# An antibody Fv against an AsnC/Lrp ligand-binding domain

A lone arginine near the C-terminus marks one end of a largely hydrophobic site on this target, an AsnC/Lrp ligand binding domain-containing transcription regulator from Chloroflexota. All structures and binding outcomes here were predicted by computer, not measured.

Target: MPAKAFVLIETEVGRTKDVVATLQGKKVKEIKSVDLVTGPYDVIAVVEHDDFNAVGALVTEKIHPIPGIKRTVTCLSIRVS

Starting Fv: VH: QVQLVQSGAEVKKPGSSVKVSCKASGGTLSNSLVSWVRQAPGQGLEWMGWIIPSIGSTNYAQKFQGRVIITADESSNTAYMELNSLKSEDTAVYYCAKHKLFKYGNGWLLALDGSVIWGQGTMVTVSS VL: DIVLTQTPLSLPVSLGDQASISCRSSQSFVDSDGNSFLHWYLQKPGQSPKLLIYKVSDRASGVPDRFSGSGSGTDFTLKISRVEAEDLGVYFCSQYDSQAPETFGAGTKLELK

Antibody residues are labelled heavy or light and numbered sequentially along each chain; unlabelled residues belong to the target. Initially, CDR-H3 ran alongside a target strand, with heavy Trp108, Leu110 and Leu112 forming backbone hydrogen bonds to Ile78, Leu76 and Thr74, respectively. CDR-L1 reached Phe52 and Arg79.

## 1. Heavy L109D/light S98K

This mutant was expected to reduce affinity sharply. Heavy Leu109 had rested on Phe6, Cys75 and Ser77, and light Ser98 had grazed Arg79; now no reliable binding mode emerged. Burying aspartate or placing lysine near arginine could each be costly.

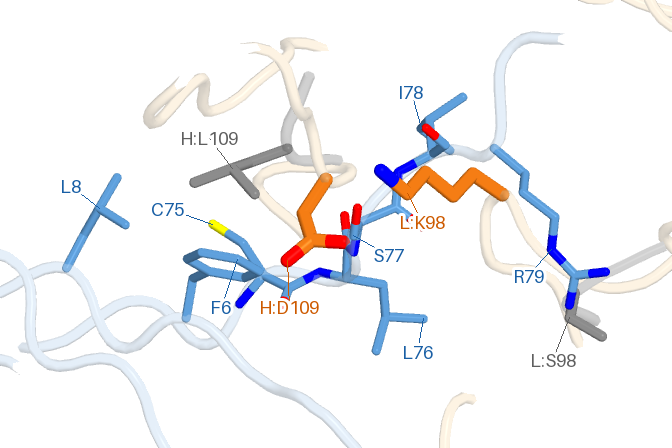
Heavy L109D/light S98K overlaid on the earlier pose near Phe6, Cys75 and Arg79, with old side chains gray, new ones orange and target residues blue. Dashes in these pictures mark polar contacts in a single prediction; the discussion ignores those that don't recur across predictions.

## 2. Heavy W50D/F102L/Y104V, light N35W

A large reduction in affinity was predicted. Heavy Trp50 had covered Ile78, heavy Phe102 the Leu8/Pro40/Tyr41/Cys75 patch, heavy Tyr104 both Phe6 and Ile44, and light Asn35 had met Phe52. The mutant could not be placed confidently. Lost aromatic surface or crowding by the new tryptophan may have contributed.

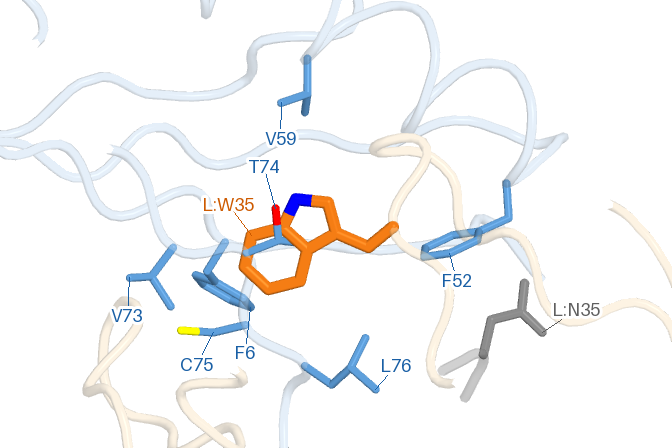
Light N35W overlaid on the earlier pose near Phe6, Phe52 and Thr74.

## 3. Light Y96A/Q99D

These CDR-L3 substitutions were expected to enhance affinity and were kept. Light Gln99 had only brushed Arg79, whereas aspartate formed a salt bridge with it. Light Ser98 also gained hydrogen bonds to Arg79, one between backbones. Light Tyr96 had lacked steady contact, and alanine just reached Leu76. Charge pairing offered a plausible explanation, although neither substitution was tested alone.

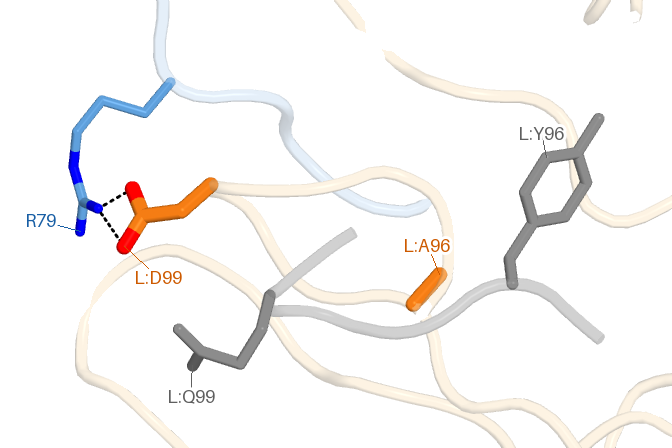
Light Y96A/Q99D with Arg79.

## 4. Heavy L33V/L101V/L109H, light F29W

Predicted affinity fell steeply against the best design so far. Heavy Val33 still skimmed Ile78, but heavy Val101 no longer did. Heavy His109 kept leucine's partners and hydrogen-bonded to Ser77, while light Trp29 extended beyond Phe52 to Ala5, Val55, Thr74 and Leu76. The pose shifted, separating heavy Phe102 from Pro40, heavy Asp113 from Val73 and light Phe37 from Phe52. The new contacts may have come at the expense of overall fit.

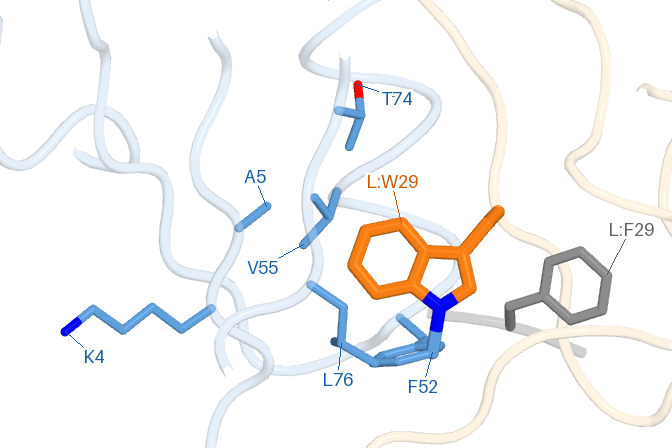
Light F29W near Ala5, Phe52 and Leu76, with the old binder overlaid on the new pose.

## 5. Heavy V34I/W50L, light V30L/D97T

This set was expected to enhance affinity and was carried forward. Heavy Leu50 gave up tryptophan's packing on Ile78 and merely grazed Val80. Light Leu30 left Pro2, Ala3 and Phe52 for a faint contact with Met1. Light Thr97 stayed marginal near Ile78, and heavy residue 34 remained out of contact. The benefit may have been indirect, since heavy Leu33 now packed on Ile78, and heavy Ile52 and Ser57 on Val80.

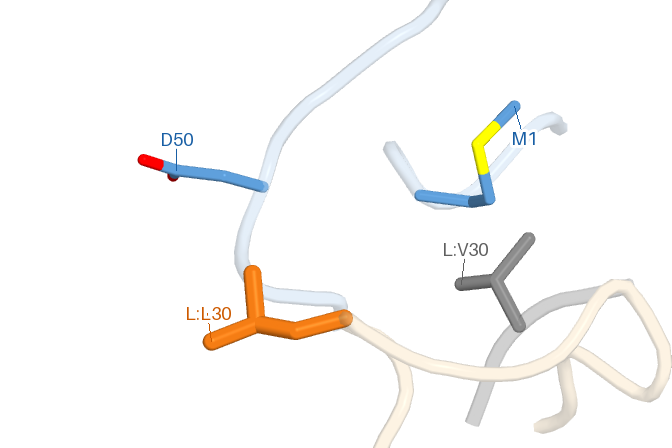
Light V30L near Met1 and Asp50, with the old binder overlaid on the new pose.

## 6. Heavy F102Y/A111Q

The pair was expected to reduce affinity. Heavy Tyr102 retained Leu8, Pro40 and Tyr41 but lost Cys75. Heavy Gln111 pressed against Val73 and Cys75, which alanine had scarcely touched. A long polar side chain may fit poorly beside this strand.

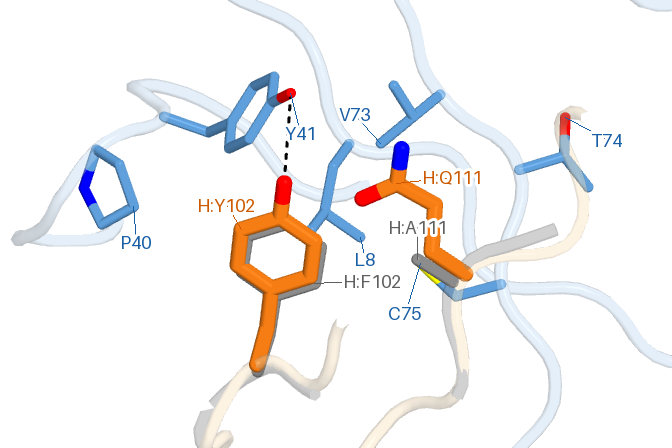
Heavy F102Y/A111Q near Tyr41, Val73 and Cys75.

## 7. Heavy F102Y

Alone, this substitution left predicted affinity essentially unchanged and was not adopted. Tyrosine preserved all four of phenylalanine's partners and added a hydrogen bond to Tyr41. Either ring apparently suited the patch, implicating heavy A111Q, alone or in combination, in the previous loss.

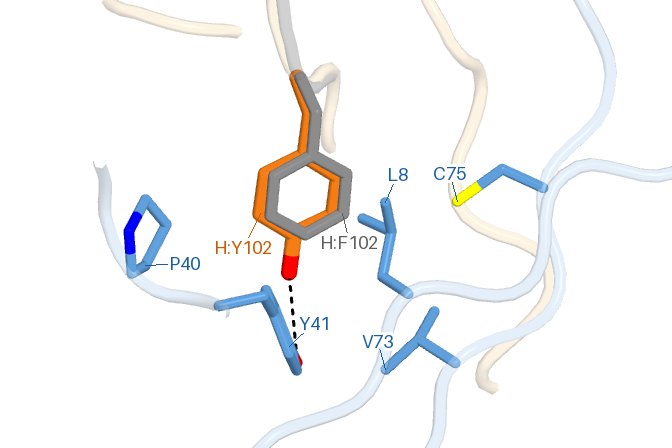
Heavy F102Y among Leu8, Pro40, Tyr41 and Cys75.

## 8. Heavy L50M/L112E, light L30E/D31E

Affinity was expected to drop greatly. Heavy Leu112 had packed on Leu76 while bonding to the Thr74 backbone; the other replaced residues had only skimmed Val80 or Met1. No dependable complex was obtained. Glutamate against the hydrophobic strand was a likely culprit, though it was not isolated.

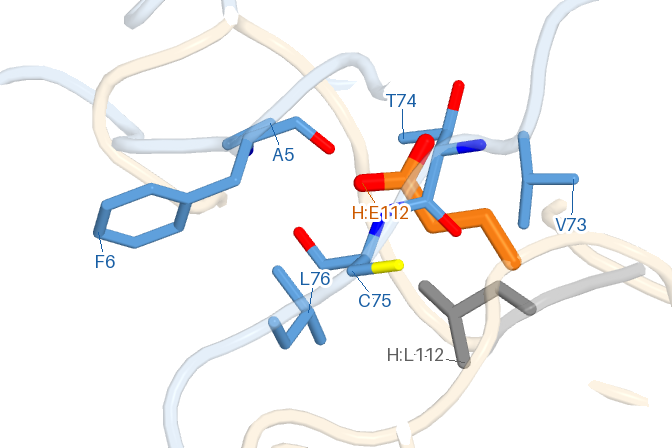
Heavy L112E overlaid on the earlier pose near Thr74, Cys75 and Leu76.

## 9. Heavy L33I/L110V

Despite their conservative chemistry, these substitutions were expected to reduce affinity severely. Heavy Ile33 still packed on Ile78. Heavy Val110 kept the backbone bond to Leu76 and added contact with Ile78. The contacts did not explain the loss.

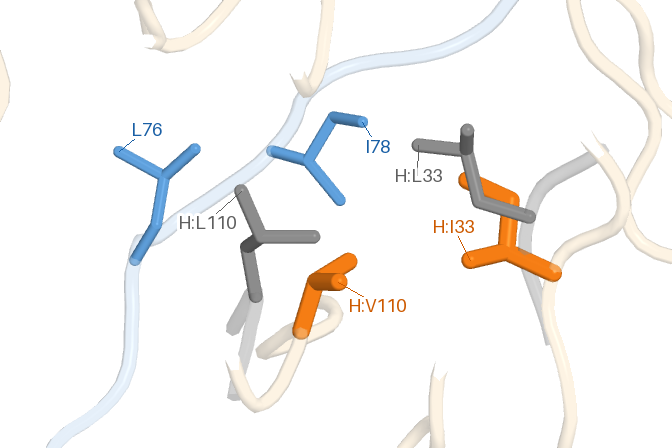
Heavy L33I/L110V beside Leu76 and Ile78.

## 10. Heavy L110I

This mutant also lowered predicted affinity. Isoleucine maintained the backbone bond to Leu76 and gained packing against that residue. Like valine, it branches at the beta carbon, which may suit this closely paired backbone less well than leucine's shape does.

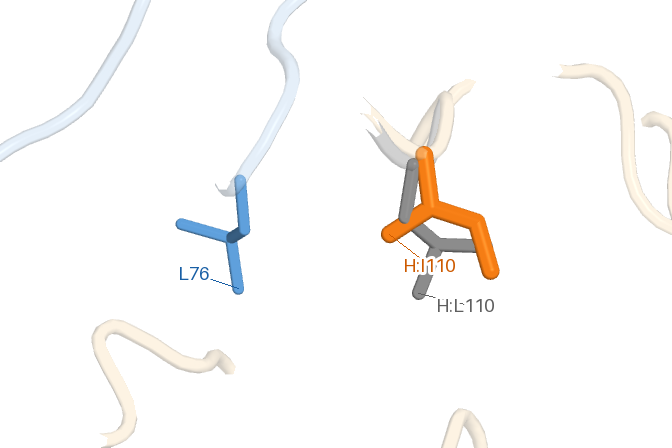
Heavy L110I beside Leu76.

## 11. Heavy L33V/N59D

A large loss of affinity was expected. The shorter heavy Val33 barely reached Ile78. Heavy Asn59 had packed on Val80 and hydrogen-bonded to the backbones of Arg79 and Ser81, but aspartate held none of these contacts, perhaps because it lacks the amide's hydrogen-bond donor. Neighbouring CDR-H2 contacts disappeared too.

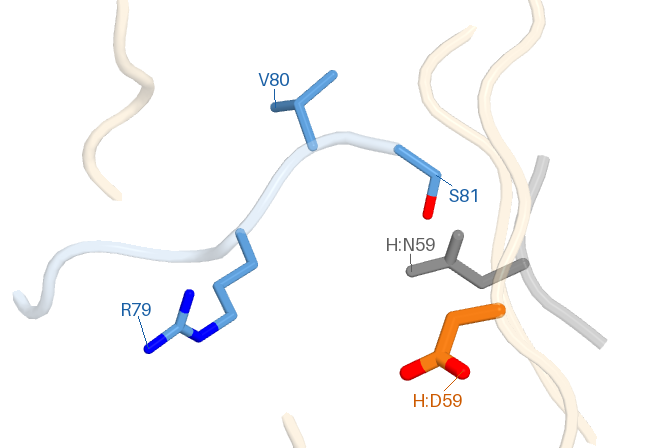
Heavy N59D near Arg79, Val80 and Ser81.

## 12. Light F29L

This single substitution was expected to reduce affinity greatly. Phenylalanine had packed against Phe52, whereas leucine found no stable partner. Farther away, heavy Leu33 lost Ile78 and CDR-H2 lost hydrogen bonds, although CDR-H3 gained packing on Ile78. The phenyl ring may therefore have helped seat the whole Fv.

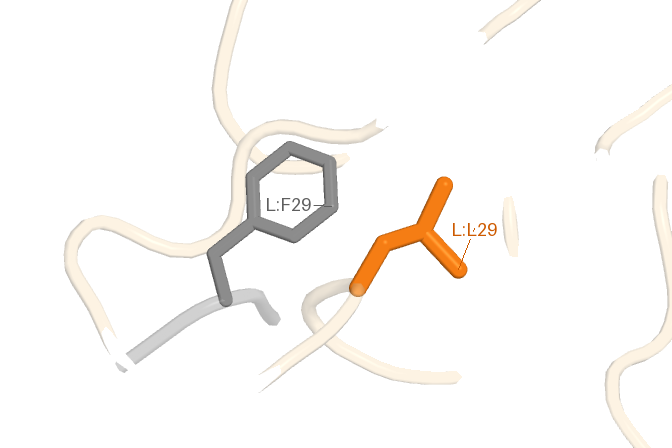
Light F29L, with the old binder overlaid on the new pose and no target residue close enough to draw.

## 13. Heavy T58I

Predicted affinity declined. The backbone of heavy Thr58 had hydrogen-bonded to Ser81, which isoleucine hardly touched. Because that bond did not involve the side chain, the substitution may have acted through the local conformation.

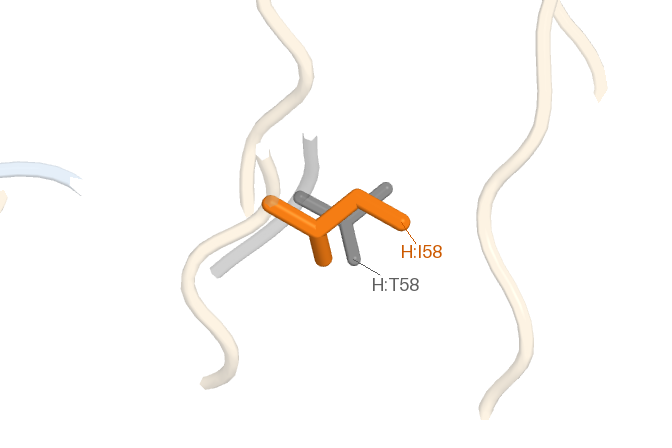
Heavy T58I, with no target residue close enough to draw.

## 14. Heavy G107L

This substitution was expected to enhance affinity and was retained. Glycine had made no steady contact, but leucine packed on Phe6. Heavy Tyr104 also gained Leu8, and heavy Trp108 gained Val80. Broader hydrophobic coverage apparently outweighed the loss of CDR-H2 packing on Val80 and of the heavy Thr58 bond to Ser81.

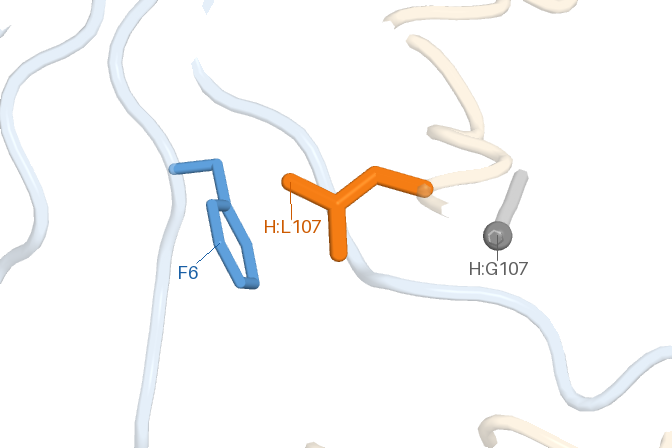
Heavy G107L against Phe6.

## 15. Heavy L107M/L110I

The combination was expected to reduce affinity. Heavy Met107 still covered Phe6. Heavy Ile110 kept its backbone bond but moved its packing from Ile78 to Leu76. Since heavy L110I had been unfavorable alone, methionine's effect remained uncertain.

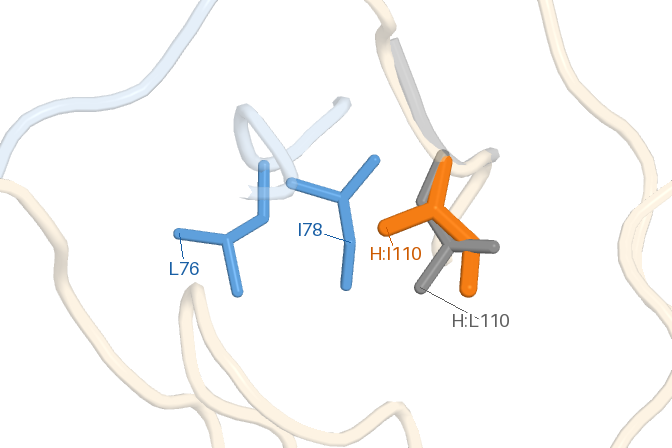
Heavy L110I beside Leu76 and Ile78.

## What the predictions favor

Mutant 14 was best overall, carrying heavy V34I/W50L/G107L and light V30L/Y96A/D97T/Q99D. Its interface was modelled confidently, and its expected affinity far exceeded that of the starting Fv.

Final Fv: VH: QVQLVQSGAEVKKPGSSVKVSCKASGGTLSNSLISWVRQAPGQGLEWMGLIIPSIGSTNYAQKFQGRVIITADESSNTAYMELNSLKSEDTAVYYCAKHKLFKYGNLWLLALDGSVIWGQGTMVTVSS VL: DIVLTQTPLSLPVSLGDQASISCRSSQSFLDSDGNSFLHWYLQKPGQSPKLLIYKVSDRASGVPDRFSGSGSGTDFTLKISRVEAEDLGVYFCSQATSDAPETFGAGTKLELK

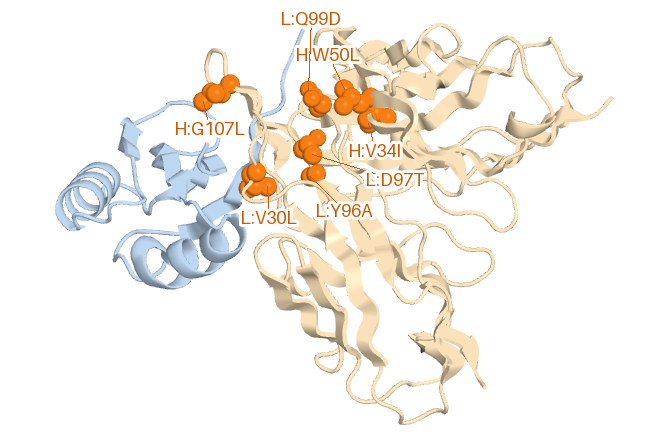
The final complex, with the target pale blue, the binder pale orange and substituted side chains as orange spheres.

The predictions favored a CDR-H3 backbone paired with Thr74, Leu76 and Ile78, surrounded by hydrophobic side chains. These included leucines at heavy 107 and 109 over Phe6, aromatics at heavy 102 and 104 around Leu8 and Tyr41, and leucines at heavy 33 and 110 against Ile78. Arg79 was well matched by light Asp33 and Asp99, with hydrogen bonds from light Ser98. Near Phe52, light Asn35 provided packing, and phenylalanine was preferred at light 29, although it was not among the final model's main contacts.

Beta-branched residues at heavy 110 and isoleucine at heavy 58 were disfavored. Evidence from combined substitutions also argued against charge at heavy 59, 109 or 112, glutamine at heavy 111, and lysine beside Arg79.